Scientist: The target is an L,D-transpeptidase from Cyanophyceae, possibly just one domain of it, and the binder is an 88-residue minibinder.

Target: MNFWQVLATTTVITTLSTNLVQGAEMIATQTDETIGIGLKVYQVQLIDDNGQTVDTIRAVSGRAGKQTPSHKAGSQTPLPFGIYQFSMPGSVSHPGGEFGGAWSPIIPTFETGRSGIGLHYDPSAFKNNGQAGTAGCLATPTIEEREIMTQFIRAYKPTQITVRDSSLPNLPNRKPLSLPFTESL

Starting binder: QSEEEQQHMFLFLVHMMKEYADDKGGSEEDNELFKRLEEAFQKNPEKAVEKNRPALKEFIEIMKQGKKPSPEELEKFRKEMKKKVDQQ

Co-folded model of the target and the binder:
Amino acid sequence: MNFWQVLATTTVITTLSTNLVQGAEMIATQTDETIGIGLKVYQVQLIDDNGQTVDTIRAVSGRAGKQTPSHKAGSQTPLPFGIYQFSMPGSVSHPGGEFGGAWSPIIPTFETGRSGIGLHYDPSAFKNNGQAGTAGCLATPTIEEREIMTQFIRAYKPTQITVRDSSLPNLPNRKPLSLPFTESL
Amino acid sequence: QSEEEQQHMFLFLVHMMKEYADDKGGSEEDNELFKRLEEAFQKNPEKAVEKNRPALKEFIEIMKQGKKPSPEELEKFRKEMKKKVDQQ
Repeated sequence: MNFWQVLATTTVITTLSTNLVQGAEMIATQTDETIGIGLKVYQVQLIDDNGQTVDTIRAVSGRAGKQTPSHKAGSQTPLPFGIYQFSMPGSVSHPGGEFGGAWSPIIPTFETGRSGIGLHYDPSAFKNNGQAGTAGCLATPTIEEREIMTQFIRAYKPTQITVRDSSLPNLPNRKPLSLPFTESL
Repeated sequence: QSEEEQQHMFLFLVHMMKEYADDKGGSEEDNELFKRLEEAFQKNPEKAVEKNRPALKEFIEIMKQGKKPSPEELEKFRKEMKKKVDQQ
């Protein structure tokens, strides 16, 4: 064996160690805070290509009185916890009417009975009309938050949204020893 | 309508049909249909759109007017799309 074969092997190892560039992402954390007639608030971090939170918005999911996430199709409960992929990264449809803006479909990366899930605006979030909330989509409760979400999706083209029940922020692997757990979202 | 917009609106139509069905109490048959439509789209979005283009174009026209489809229109779309997915 000669010296050049060792160098070629070292070069291959170096190229295999390159990190995949993670795109922008969203993290929706279900909290115990409620709005309207008992819709649990999600704190949604909007995270850029560098892993920095550039904004935080609220969202809701599921119908009032049905606020425990489930995998059961037709339950009208919040979308299950887990990782979802954006079906069309960077694309937001404005289908008009009360649901205008921010429609961006997401697909579970896990097995579930739930379907037809996406991000949008819920004009019913603060209403007391017996039908407040969504059938399972994750939706902003205000038009202002809808616009922030729309601009983020179009500009940063997130590829994933994580939905979780923890109030704890996700811990970056390379953070200093400080505990992000003590920080509020 | 661009192909991207029609793909986007395919999934929105599935969402609206599911939301309407859920508001009526849902059914196992409808829930299975929505999963099958979504799976067909994931497998081949262009084919899913092409097979359902007449319903999609009508749905898009309604939505561009700022309207919601009526219950009767959503039921029509559901039947049309079920027929197409059952032919696979």

Where does the binder sit?

Colleague: Its first two helices lie across target strand residues Pro105 and Ile107 and the surrounding loops, which carry Arg63, Met88, Phe99, Trp103 and Ser115. All structures and outcomes here are computed, with no binding measured.

Scientist: In the first trial, is Asp23→Glu/Glu38→Gln/Lys68→Phe expected to raise or lower affinity?

Colleague: Expected to lower it sharply. On binder helix 1, Asp23 forms a salt bridge with target Arg63 and a hydrogen bond with Gln76, whereas the longer Glu only grazes them. Gln38 keeps the old contacts, and Phe68 spreads along the target's Phe99 loop. Losing the Asp23 bonds may matter, but no swap is isolated.

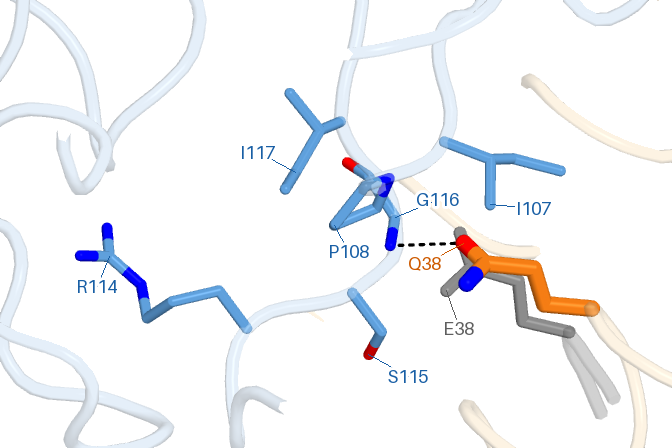
Glu38→Gln near target Ile107, Ser115 and Gly116, with the old side chain gray, the new one orange and target residues blue. These views use one predicted model apiece and draw its polar contacts as dashes; the text follows the consensus of the predictions, so the two can differ.

Scientist: If Glu4→Lys were built, would it beat the running best?

Colleague: Probably not; they're predicted to be even. Early in helix 1, Glu4 rests against target Met88, while Lys only brushes Met88 and Ser91. Charge seems unimportant here, and the Asp23 salt bridge also drops out without apparent cost.

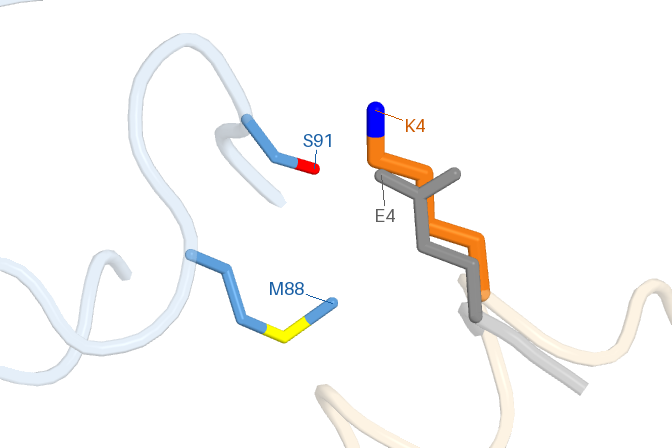
Glu4→Lys beside target Met88 and Ser91.

Scientist: Does Lys35→Met make the binder stick better?

Colleague: No, predicted binding stays roughly where it was. On helix 2, Lys35 hydrogen-bonds to the target's Thr112 backbone and touches Ser115. Met cannot donate that bond and only skims the loop, so the bond appears dispensable.

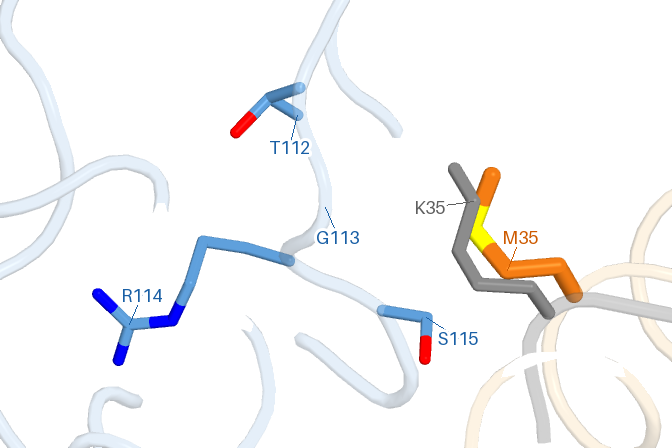
Lys35→Met beside target Thr112, Gly113 and Ser115.

Scientist: Is binding lost or gained with Gln7→Met/Phe34→Lys/Glu38→Asp?

Colleague: Predicted binding declines steeply, and the binder cannot be placed reliably. Originally, Gln7 meets target Met88, Phe34 grazes Ser115, and Glu38 touches Ile107 and hydrogen-bonds to the Gly116 backbone. Asp might be too short, or Lys34 might unsettle the binder's fold, but both are guesses.

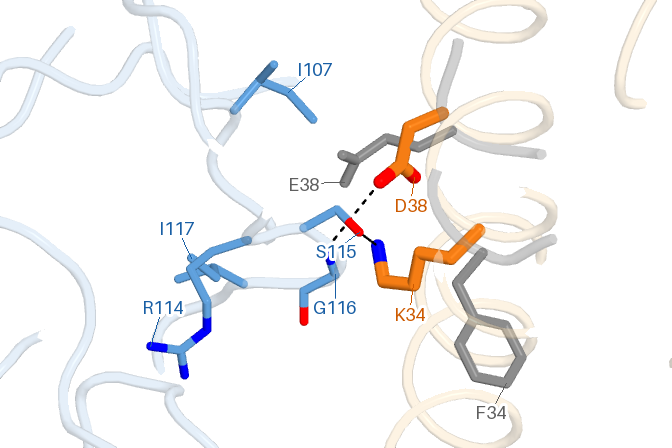
Glu38→Asp and Phe34→Lys near target Ile107, Ser115 and Gly116.

Scientist: Is Asp22→Glu expected to enhance or reduce affinity?

Colleague: Expected to reduce it. On helix 1, Asp22 lies against target Gly74 and Gln76. Glu keeps those contacts and adds a hydrogen bond to the Gly74 backbone, so the contacts don't explain the decline.

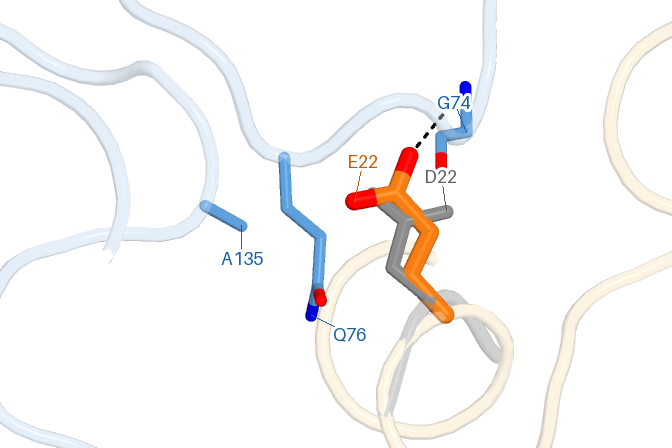
Asp22→Glu beside target Gly74 and Gln76.

Scientist: Would Met9→Gln/Leu11→Trp/Met63→Gln outdo the running best?

Colleague: Probably not; it's expected to fall short. Binder Leu11 sits on target Pro105, and Trp extends to Ser87 and Ile107, but neighbouring Phe12 loses target Trp103. Both new glutamines have less contact around target Pro95 than the methionines. Crowding or lost nonpolar contact could be responsible.

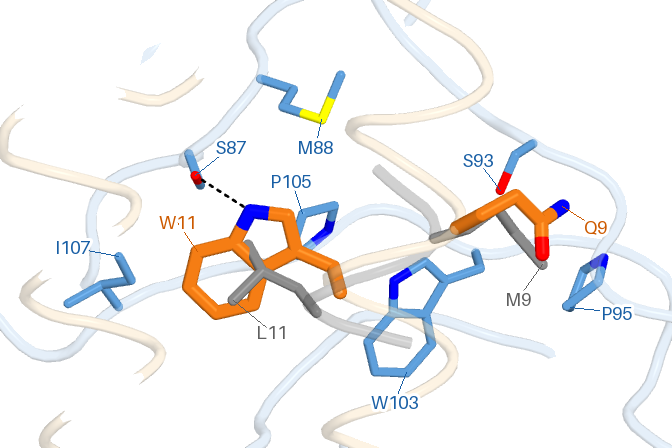
Leu11→Trp and Met9→Gln near target Ser87, Pro95, Pro105 and Ile107.

Scientist: Does Gln42→Val/Met63→Ile/Ser70→Thr help the binder stick?

Colleague: Yes, it improves predicted binding, and all three swaps enter the running best. Val42 on helix 2 keeps the contact with target Ile107, and Ile63 on helix 3 keeps Pro95. Loop position 70 makes no lasting contact either way. Binder Lys68 trades target Phe99 for a salt bridge with Glu98. Compact hydrophobic side chains plausibly suit Ile107 and Pro95, though no single swap can take the credit.

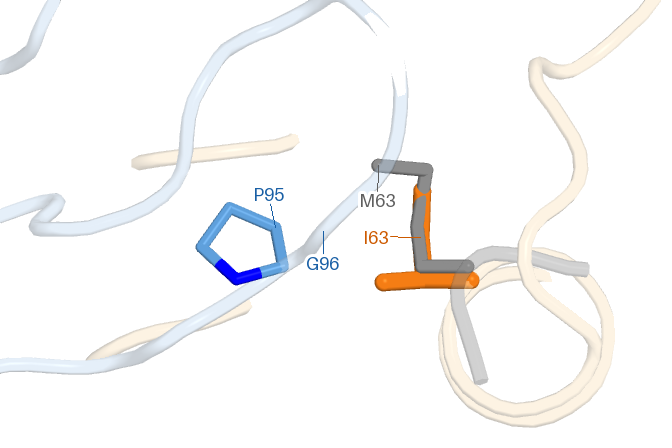
Met63→Ile beside target Pro95 and Gly96.

Scientist: What happens to binding with Lys18→Phe/Glu19→Asp/Lys43→Met?

Colleague: It is predicted to fall a long way, with no trustworthy placement of the binder. In the running best, Lys18 lies against target Ser115 and Gly116, Glu19 forms a salt bridge with Arg63, and Lys43 has no stable partner. A bulky ring or a shortened acid might disrupt this polar patch, but the cause is uncertain.

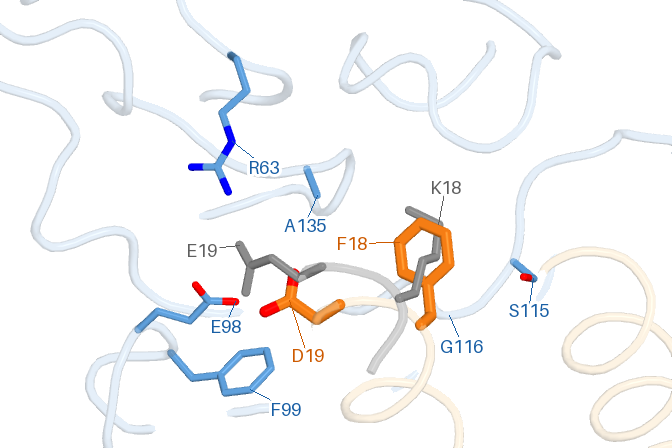
Lys18→Phe and Glu19→Asp near target Arg63, Ser115 and Gly116.

Scientist: Should Asp23→Ser/Val42→Tyr/Lys43→Thr raise or lower affinity?

Colleague: It is expected to lower it. Tyr42 keeps target Ile107 and adds a hydrogen bond to Ser87, while position 43 stays uninvolved. Ser23 gives up target Arg63 and Gln76, and binder Glu19 loses Arg63 too. Those losses may outweigh whatever Tyr adds.

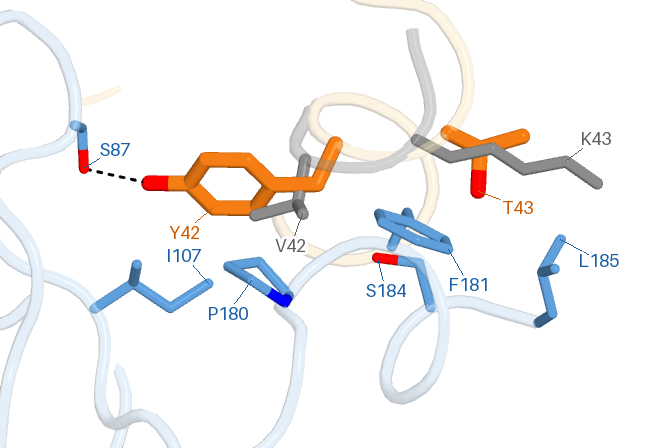
Val42→Tyr and Lys43→Thr near target Ser87 and Ile107.

Scientist: If Phe12→Ile were made, would it beat the running best?

Colleague: Probably not; it is predicted to bind less well. From helix 1, both side chains touch target Pro95, Phe99 and Trp103. With Ile, however, binder Glu19 and Asp23 lose Arg63, and Glu19 sits near the like-charged target Glu98. Branching close to the backbone may shift how the helix sits.

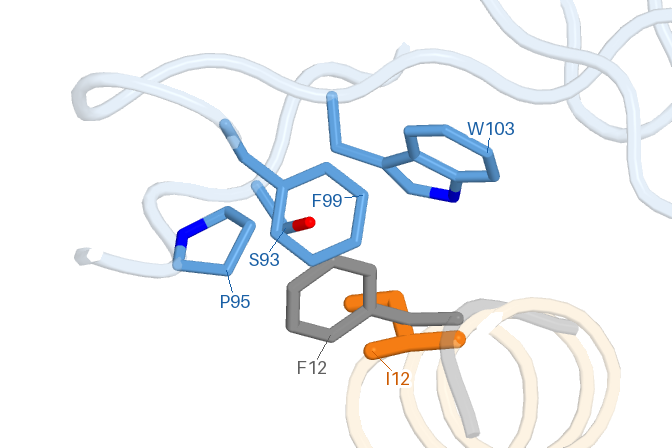
Phe12→Ile among target Pro95, Phe99 and Trp103.

Scientist: Does Asp23→Ala alone improve the binder's hold?

Colleague: No, it makes predicted binding worse. Ala merely grazes target Gln76 and cannot pair with Arg63, and the Glu19 bridge goes too. This isolates position 23, suggesting that its short acid helps secure this end of helix 1.

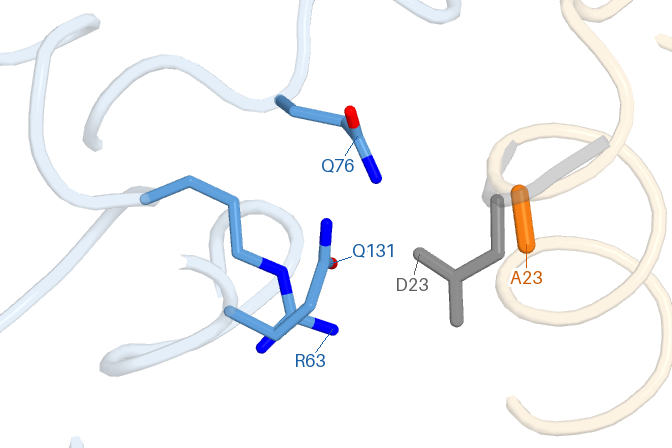
Asp23→Ala near target Arg63 and Gln76.

Scientist: Is any binding lost or gained with Phe12→Leu?

Colleague: Neither; it's predicted to be preserved. Leu keeps target Pro95 and Trp103, though not Phe99, and the Arg63 bridges survive. A ring seems unnecessary. Since Leu and Ile are the same size, shape probably makes the difference.

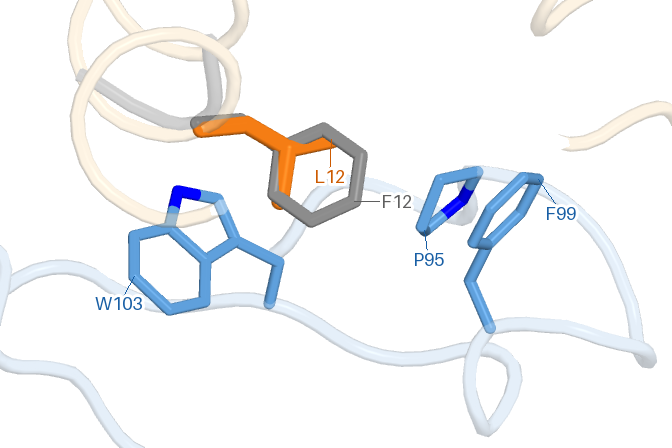
Phe12→Leu among target Pro95, Phe99 and Trp103.

Scientist: Is His8→Ser expected to enhance or reduce affinity?

Colleague: Expected to enhance it, and Ser8 joins the running best. On helix 1, His8 touches target Met88 and the stretch from Ser91 to Ser93, hydrogen-bonding to Ser91. Ser bonds to Ser93 instead, keeping Met88 and the backbone hydrogen bond with Trp103. Binder Glu4 now reaches Ser91, so the smaller side chain may let the helix settle more comfortably.

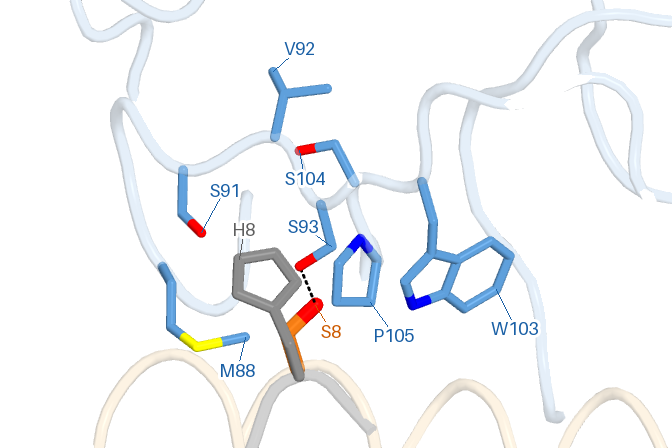
His8→Ser near target Met88, Ser91, Ser93 and Trp103.

Scientist: Would a Lys18→Gln variant overtake the running best?

Colleague: Probably not; the predictions put them level. Lys18 leans on target Ser115, while Gln hydrogen-bonds to that residue's side chain and backbone. Such bonds may only replace ones to water, and the positive charge seems optional.

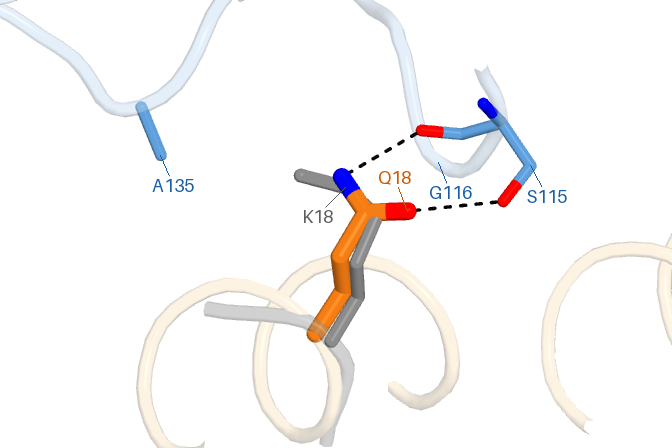
Lys18→Gln beside target Ser115 and Gly116.

Scientist: Does Lys18→Tyr make it stick better?

Colleague: No, predicted binding weakens. Tyr leaves target Ser115, touches Ala73, and hydrogen-bonds to Arg114 and the Gly74 backbone. Meanwhile binder Asp23 loses both Arg63 and Gln76. The ring may push that end of the helix out of position, which would also fit the trial containing Phe18.

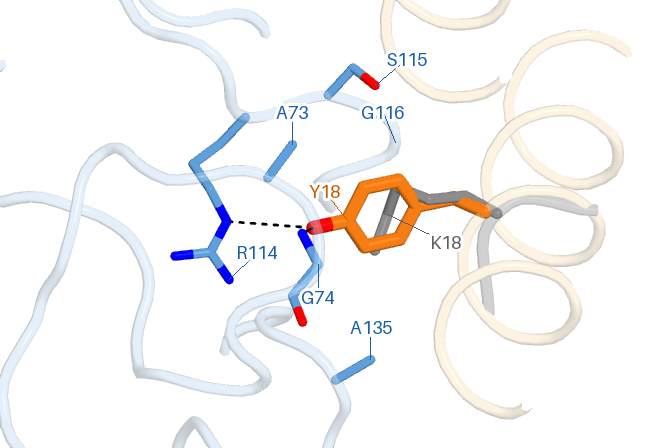
Lys18→Tyr near target Ala73, Gly74, Arg114 and Ser115.

Scientist: How does binding fare with Asp22→Thr/Asp23→Ala/Phe34→Leu?

Colleague: It's predicted to decline. Thr22 keeps target Gln76 but loses Gly74, Ala23 loses Arg63 and Gln76, and Leu34 skims Ser115 as Phe does. Ala23 is unfavorable alone, so it could account for this without the other swaps.

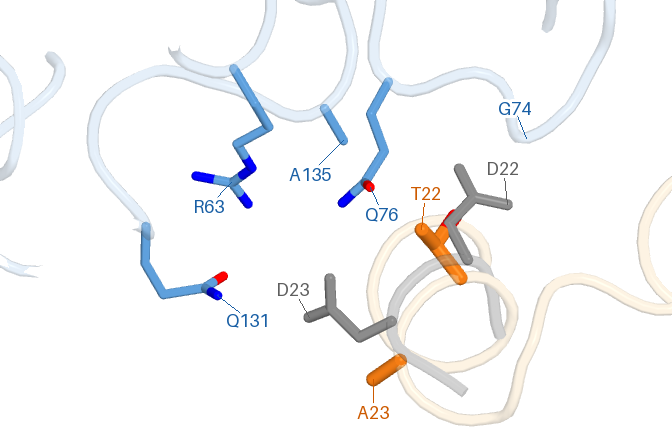
Asp22→Thr and Asp23→Ala near target Arg63, Gly74 and Gln76.

Scientist: Which design comes out best overall?

Colleague: The one carrying His8→Ser/Gln42→Val/Met63→Ile/Ser70→Thr. It is predicted to bind far better than the start, with a confidently modelled interface.

Final binder: QSEEEQQSMFLFLVHMMKEYADDKGGSEEDNELFKRLEEAFVKNPEKAVEKNRPALKEFIEIIKQGKKPTPEELEKFRKEMKKKVDQQ

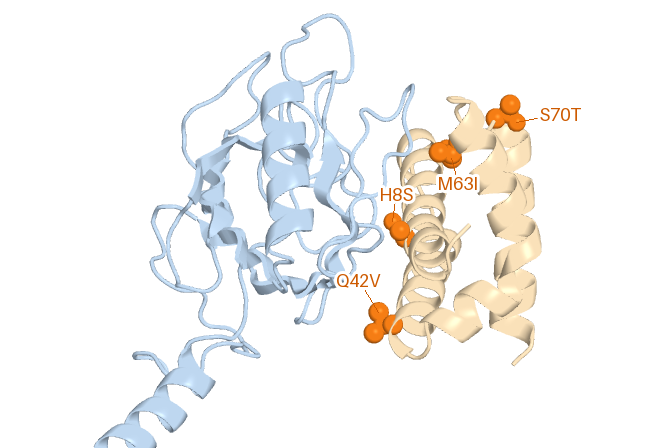
The final complex, with the target pale blue, the binder pale orange and side chains that differ from the start as orange spheres.

Scientist: So what does this target want from a binder?

Colleague: The predictions favor an interface built on helix 1: a small polar Ser8 by target Ser93, Phe or Leu at 12 against Pro95 and Trp103, and Lys or Gln at 18 by Ser115. They favor Asp22 by target Gly74 and Gln76, and Asp23 facing Arg63 alongside Glu19. Compact hydrophobic Val42 and Ile63 appear to suit target Ile107 and Pro95, though they only enter together with Thr70.

Binder Leu11, His15 and Glu38 also sit in the interface, but none is varied alone. Positions 4 and 35 tolerate the swaps tried. The predictions disfavor Ile at 12, Tyr and possibly other rings at 18, Glu at 22 and removing the acid at 23. Extra hydrogen bonds do not by themselves improve predicted binding, especially when existing contacts give way.